# Mutating a minibinder against single-stranded DNA-binding protein

Our target was single-stranded DNA-binding protein.

Target sequence: MSGSVNKVILVGNLGKDPEVRRGQSGAKIVSFSLATSDTWNDRVSGERRERTEWHRIVIFNDRLADLAESFLRKGRKVYLEGALQTRKWTGQDGTENYTTEVIVDRFRGELVLLDSRPEGETQF

Starting minibinder: ETFEEARRLFEEAIRREGASSIVIRQQARDLTGETIELARRLMEYFRRRGYTVVYRVRVEEEQ

Every structure here was predicted, and every verdict on binding was computed from those models rather than measured.

## S20N, Y55F, V57L and R58N

We begin with four mutations. Binder Ser20 had no steady contact. Tyr55 lay against target Leu67, Phe71 and Leu113, Val57 against Leu64 and Leu67, and Arg58 formed a salt bridge with Glu110.

When these were introduced, the predicted complex was far weaker, with no reliable pose. Three mutations fell on the binder's second strand, which paired with the target's backbone, but we cannot single one out. The starting design remained the incumbent, our best so far.

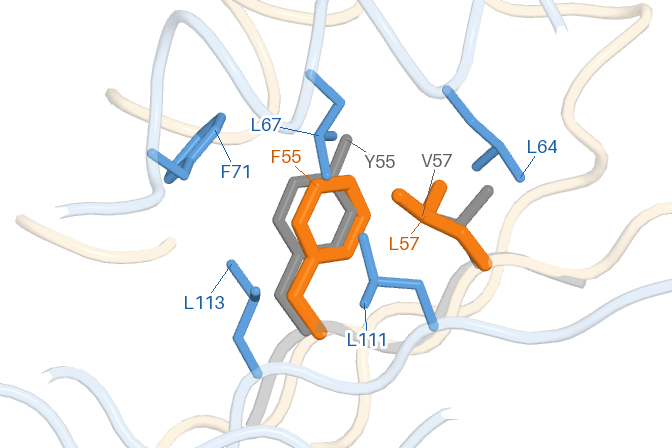
Y55F and V57L near target Leu67, Phe71 and Leu113, with old side chains gray, new ones orange and target residues blue. These views use one predicted model apiece and draw its polar contacts as dashes; the text follows the consensus of the predictions, so the two can differ.

## T52K, V54W, R58V and E60Y

Binder Thr52 rested on target Asp115, and Arg58 paired with Glu110. Val54 only brushed Val112 through Leu114, and Glu60 grazed Arg106 and Phe107.

The variant was predicted to keep the incumbent's affinity. Trp54 now covered target Val112 and Leu114, but the Asp115 contact and the salt bridge at 58 disappeared. Gains and losses may have cancelled, and nothing was carried forward.

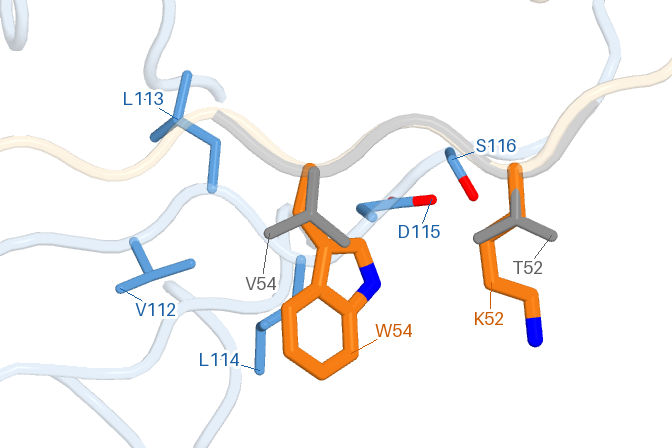
V54W and T52K beside target Val112 through Ser116.

## I36M

Ile36, on the binder's second helix, sat against target Asp66, Leu67 and Phe71.

Predicted binding was enhanced, and this mutant became the incumbent. Met36 touched the same residues, so perhaps its flexible, unbranched chain fitted the target helix more comfortably. Nearby, target Leu64 exchanged binder Leu31 for Ala28 and Val59, while binder Glu61 lost its backbone hydrogen bond to Phe107.

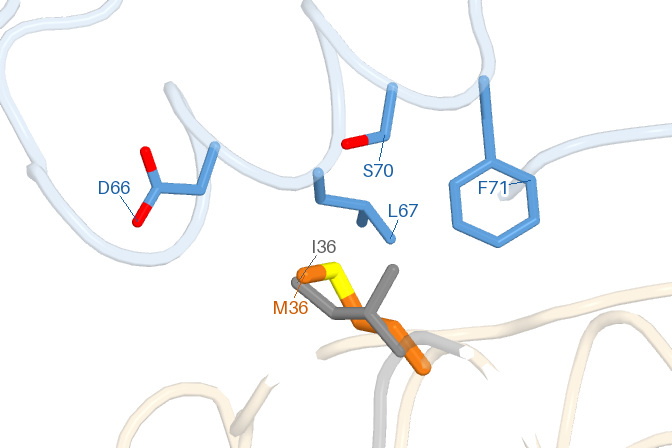
I36M with target Asp66, Leu67, Ser70 and Phe71.

## L31F

Leu31, in a binder loop, leaned on target Arg63 and made a backbone hydrogen bond to it.

With phenylalanine introduced, the modelled complex was far weaker and had no dependable pose. Both side chains are hydrophobic, so I suspect the rigid ring was too bulky here. Leucine stayed.

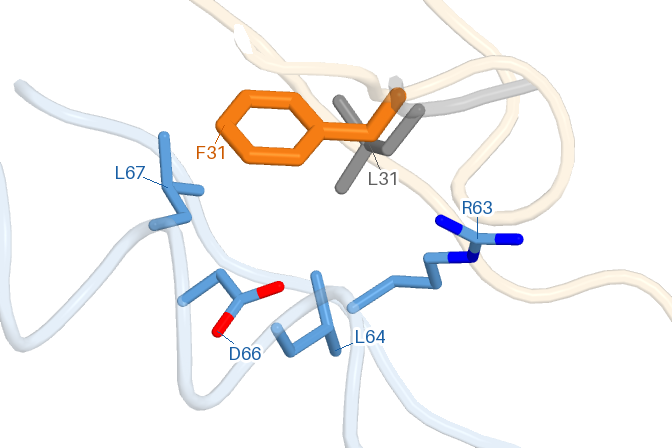
L31F beside target Arg63, Leu64, Asp66 and Leu67.

## I14A, Q26A, E60N and E62P

Binder Ile14, Gln26 and Glu60 had no steady target contact, and Glu62 only skimmed target Arg108.

This variant was predicted to gain affinity and became the incumbent. Asn60 and Pro62 just reached target Phe107, and the alanines touched nothing steadily. Binder Glu61 regained its backbone bond to Phe107 and Leu31 returned to Leu67, although some packing by Ala28, Val57 and Val59 went. Proline may have steadied the tail, but the credit belongs to the group.

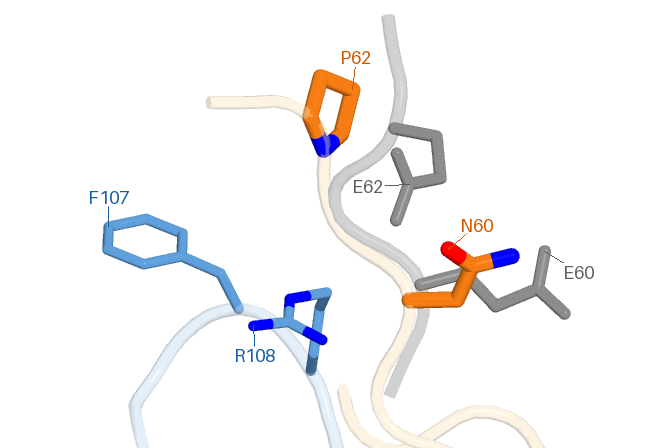
E62P and E60N near target Phe107 and Arg108.

## V53A

Val53, on the binder's second strand, made only glancing contact with target Leu113 and Asp115.

Predicted binding of the mutant was sharply diminished, and valine stayed. Ala53 still grazed the target, but binder Thr52 left Asp115 and Glu61 lost its bond to Phe107, while new packing appeared elsewhere. Why should so light a contact matter? Valine favors strands more than alanine does, so it may have supported the binder's own fold.

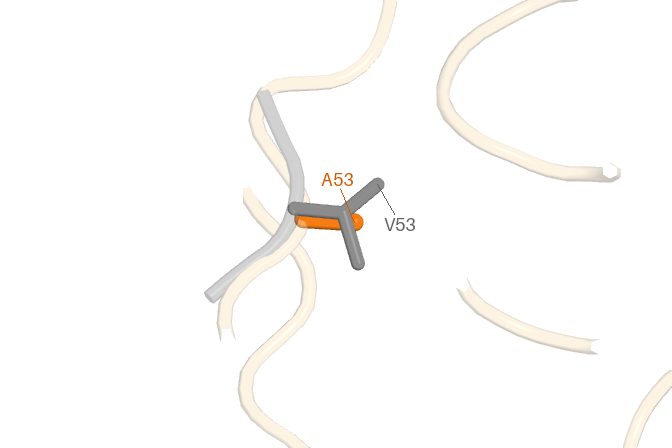
V53A on the binder, with no target residue close enough to be drawn.

## V59L

Binder Val59 nestled among target Asn61, Phe107, Arg108 and Gly109, with a backbone hydrogen bond to Gly109.

When leucine was introduced, the predicted complex was much weaker. Leu59 kept that bond and reached target Leu64, but it left Phe107, and binder Glu61 lost its bond there too. The longer side chain probably displaced the end of the strand. We kept valine.

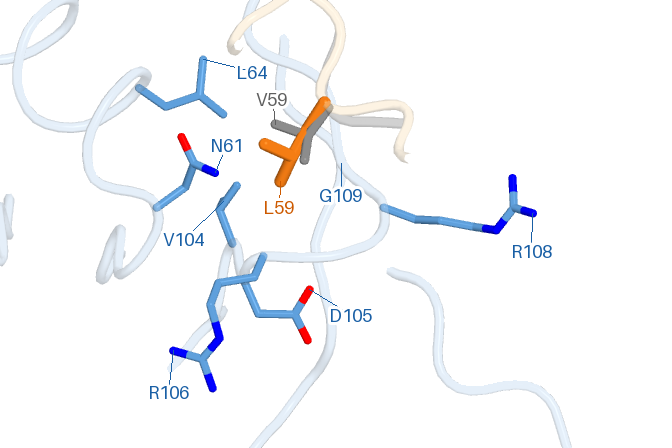
V59L among target Asn61, Leu64, Arg108 and Gly109.

## L31R, Y55P, N60Q and E61A

Binder Leu31 touched target Arg63 and Leu67. Tyr55 met Leu67, Phe71 and Leu113, bonding to the Leu113 backbone. Asn60 grazed Phe107, and Glu61 packed and bonded there.

The variant was predicted to lose much of its affinity, with no trustworthy pose, and was dropped. Proline lacks the amide hydrogen used in strand pairing, and Arg31 would bring positive charge beside target Arg63. Either could hurt, but neither was tested alone.

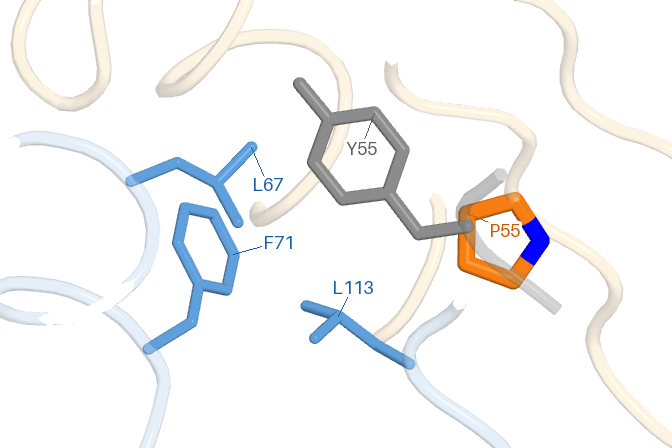
Y55P laid onto the incumbent's pose, with target Leu67, Phe71 and Leu113.

## T32Y, R56L, V57P and R58K

Binder Thr32 had no steady contact. Arg56 and Arg58 formed salt bridges with target Glu110, and Arg56 also covered Val112. Val57 touched Leu64 and paired with the Leu111 backbone.

Modelled binding was greatly diminished, and no pose was convincing. A mid-strand proline is again my suspect, though leucine at 56 also removed a charge partner for target Glu110. The incumbent stood.

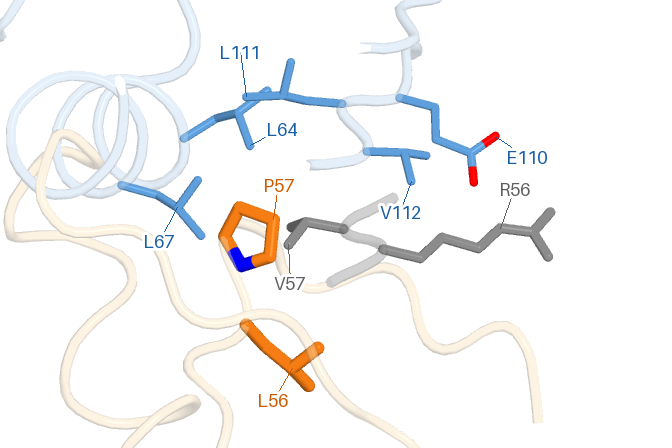
V57P and R56L laid onto the incumbent's pose, near target Leu64, Glu110, Leu111 and Val112.

## R58E

Next came a charge reversal at binder Arg58, which had a salt bridge to target Glu110.

When glutamate was introduced, the predicted complex was tighter, giving us a new incumbent. Glu58 hardly touched target Gly109 and Glu110, while binder Val59 gained packing on Leu64. The contacts don't fully explain this. With binder Arg56 already serving Glu110, the second bridge may have been dispensable.

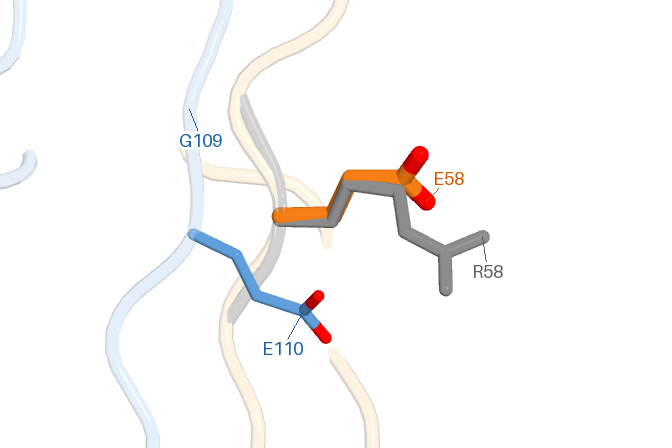
R58E beside target Gly109 and Glu110.

## V57I and E61D

Binder Val57 touched target Leu64 and paired with Leu111, while Glu61 lay on Phe107 and bonded to its backbone.

The variant was expected to match the incumbent's affinity and was not adopted. Both backbone pairings survived. Ile57 reached target Leu67, but binder Val59 lost Leu64, which looks like an even trade.

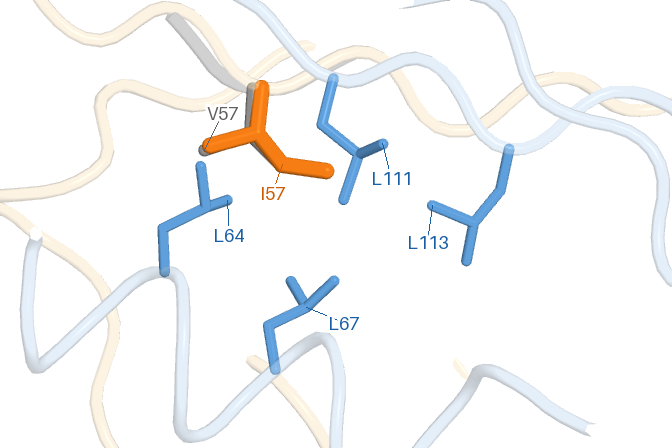
V57I with target Leu64, Leu67, Leu111 and Leu113.

## M36I, Y55F, R56K and Q63D

Binder Met36 and Tyr55 shared target Leu67 and Phe71. Arg56 bridged to Glu110, and Gln63 rested on Phe107.

Predicted binding was diminished, so the incumbent stayed. Ile36, Phe55 and Lys56 reproduced the old contacts, while Asp63 only grazed target Phe107. Undoing the helpful methionine is a plausible cause, though this trial did not isolate it.

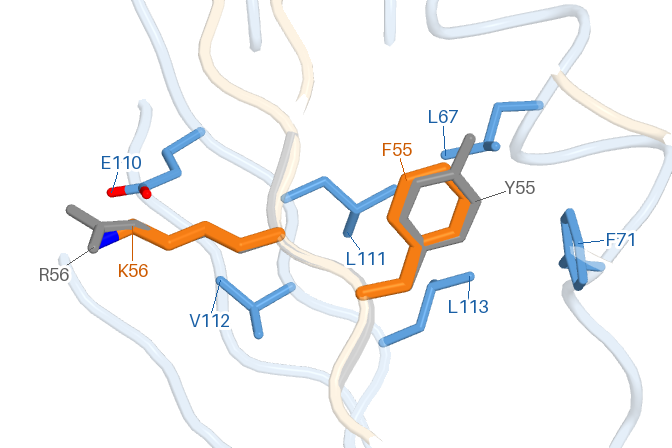
Y55F and R56K near target Leu67, Phe71 and Glu110 through Leu113.

## R40K

Arg40, on the binder's second helix, lay on target Phe71 and hydrogen-bonded to both the side chain and backbone of Ser70.

With lysine introduced, the modelled complex was essentially no different. Lys40 gave up the backbone bond but kept the rest, suggesting that another long hydrogen-bond donor could do the job. Arginine was retained.

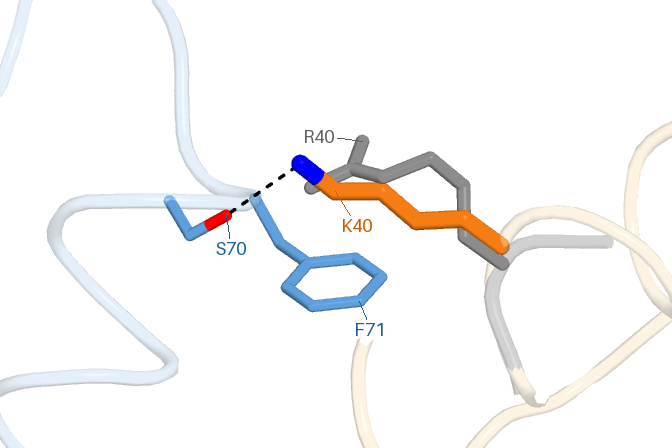
R40K beside target Ser70 and Phe71.

## V54A

Binder Val54 packed against target Leu114.

The alanine variant was predicted to hold its affinity, although Ala54 only brushed target Val112 and Leu113. Tryptophan had also appeared here in a neutral trial, so side-chain size at 54 seemed to matter little. The incumbent was unchanged.

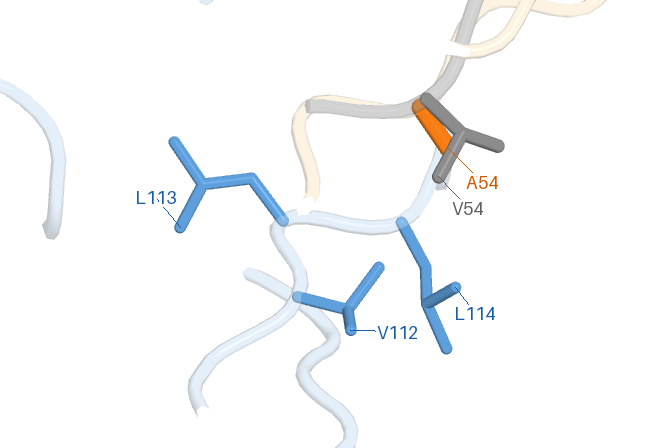
V54A near target Val112, Leu113 and Leu114.

## T52S

By now, binder Thr52 was only just touching target Asp115.

Computed binding was preserved. Ser52 made the same faint contact, and binder Val54 picked up target Val112. The missing methyl group apparently did little at this edge, and threonine stayed.

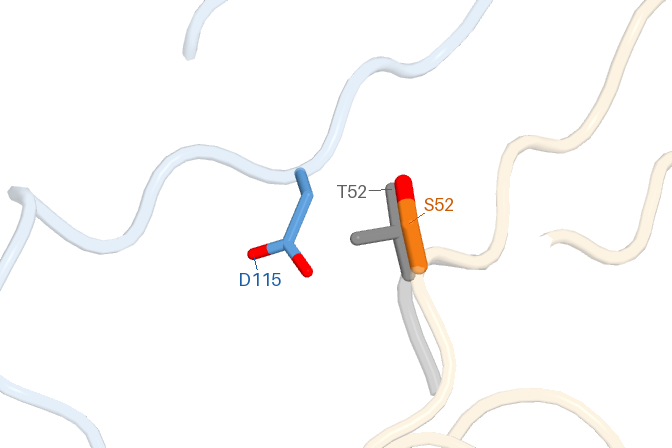
T52S beside target Asp115.

## L9R and Y51F

Leu9, on the binder's first helix, had no steady target contact, and Tyr51, in a loop, grazed target Asp115.

When the pair was introduced, the predicted complex was tighter, and it became the incumbent. Arg9 still had no steady partner, and Phe51 still grazed Asp115. The contacts offer no explanation, though an effect on the binder's own fold is possible.

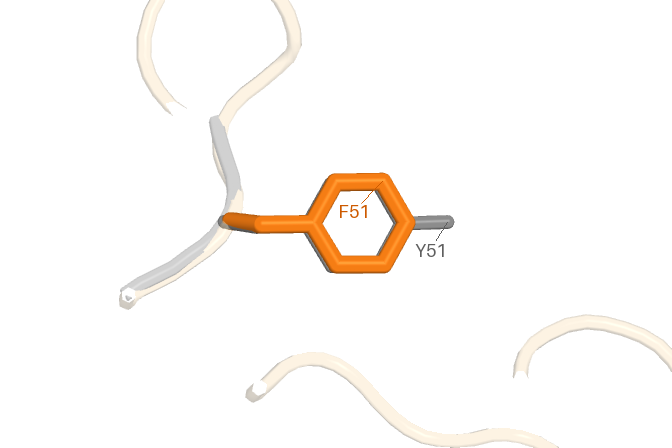
Y51F on the binder, with no target residue close enough to be drawn.

## Q63D

Gln63, the binder's terminal residue, lay against target Phe107.

This variant was predicted to keep the incumbent's affinity and was not carried forward. Asp63 largely let go of Phe107, while binder Phe51 gained a backbone hydrogen bond to target Arg117. That makes Q63D an unlikely cause of the earlier loss alongside M36I, Y55F and R56K.

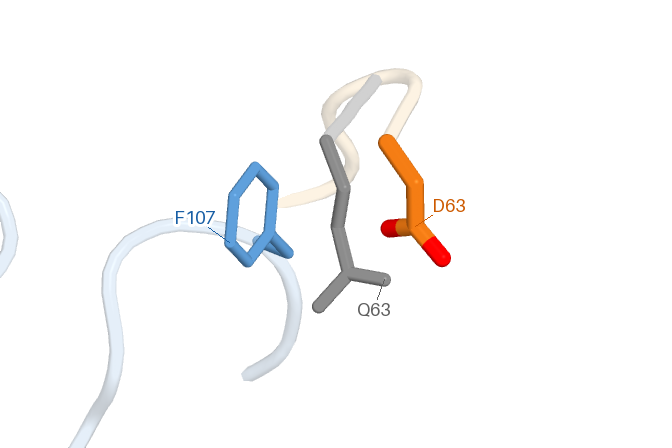
Q63D beside target Phe107.

## R56Q, V57I, E58R and E61L

Binder Arg56 bridged to target Glu110, which Glu58 only skimmed. Val57 touched Leu64, and Glu61 held Phe107.

Predicted binding was diminished, and the set was dropped. Gln56 made a hydrogen bond to target Glu110, while Arg58 took over the salt bridge. Ile57 added Leu67, and Leu61 kept the Phe107 contacts. Perhaps the bridge was better placed at 56, but reversing the helpful R58E could also account for the loss.

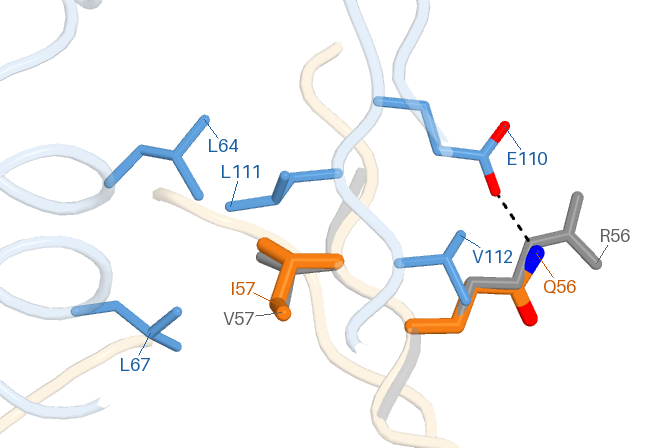
V57I and R56Q near target Leu64, Leu67, Glu110 and Val112.

## R40L, R56E, E58T and Q63R

Binder Arg40 bonded to target Ser70 and lay on Phe71. Arg56 paired with Glu110, Glu58 grazed it, and Gln63 rested on Phe107.

When these mutations were introduced, the modelled complex was weaker, and the incumbent stood. Leu40 packed on target Phe71 and Phe124 but lost the Ser70 bonds, and Glu56 put like charge beside Glu110. Thr58 and Arg63 made much the same contacts as their predecessors. The lost bonds and the repulsion are both plausible causes.

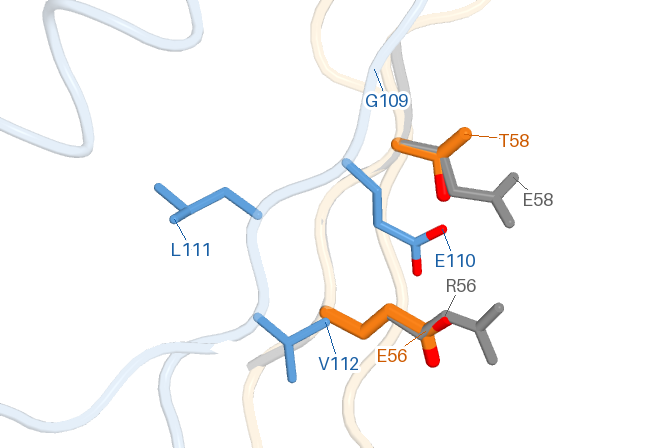
R56E and E58T beside target Gly109 through Val112.

## What this target wants from a binder

The best design carried L9R, I14A, Q26A, I36M, Y51F, R58E, E60N and E62P. It was predicted to bind far better than the start, with a confidently modelled interface.

Final minibinder: ETFEEARRRFEEAARREGASSIVIRAQARDLTGETMELARRLMEYFRRRGFTVVYRVEVNEPQ

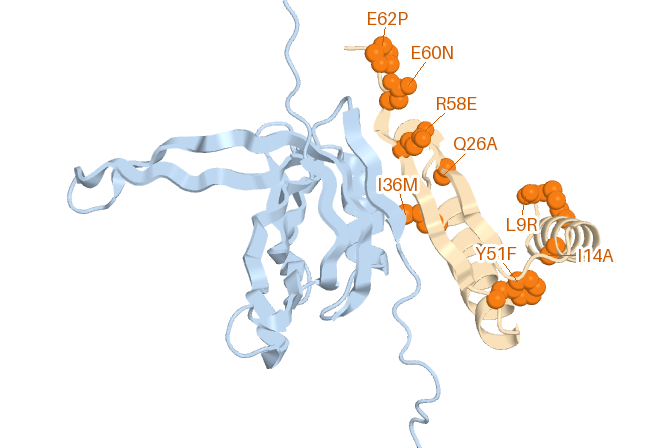
The final complex, with the target pale blue, the binder pale orange and side chains that differ from the start as orange spheres.

So what do the predictions favor? First, a binder strand whose backbone at 55, 57, 59 and 61 pairs with target Leu113, Leu111, Gly109 and Phe107. They favor valine at 59, a branched hydrophobic residue at 57, and valine at 53, even though it scarcely touched the target.

Second, they favor hydrophobic cover for the target helix bearing Leu64, Leu67 and Phe71. That came from binder Leu31, Met43 and Tyr55, and from methionine in preference to isoleucine at 36.

Third, the favored designs kept a long hydrogen-bond donor at 40 for target Ser70, arginine at 47 for Asp115, and arginine at 56 for Glu110. At 58, glutamate was preferred to a second arginine. Binder positions 52, 54 and 63 looked tolerant.

The models argue against phenylalanine at 31, alanine at 53 and leucine at 59, each costly on its own. Proline within the paired strand and negative charge at 56 also look worth avoiding, though both were tried only alongside other mutations.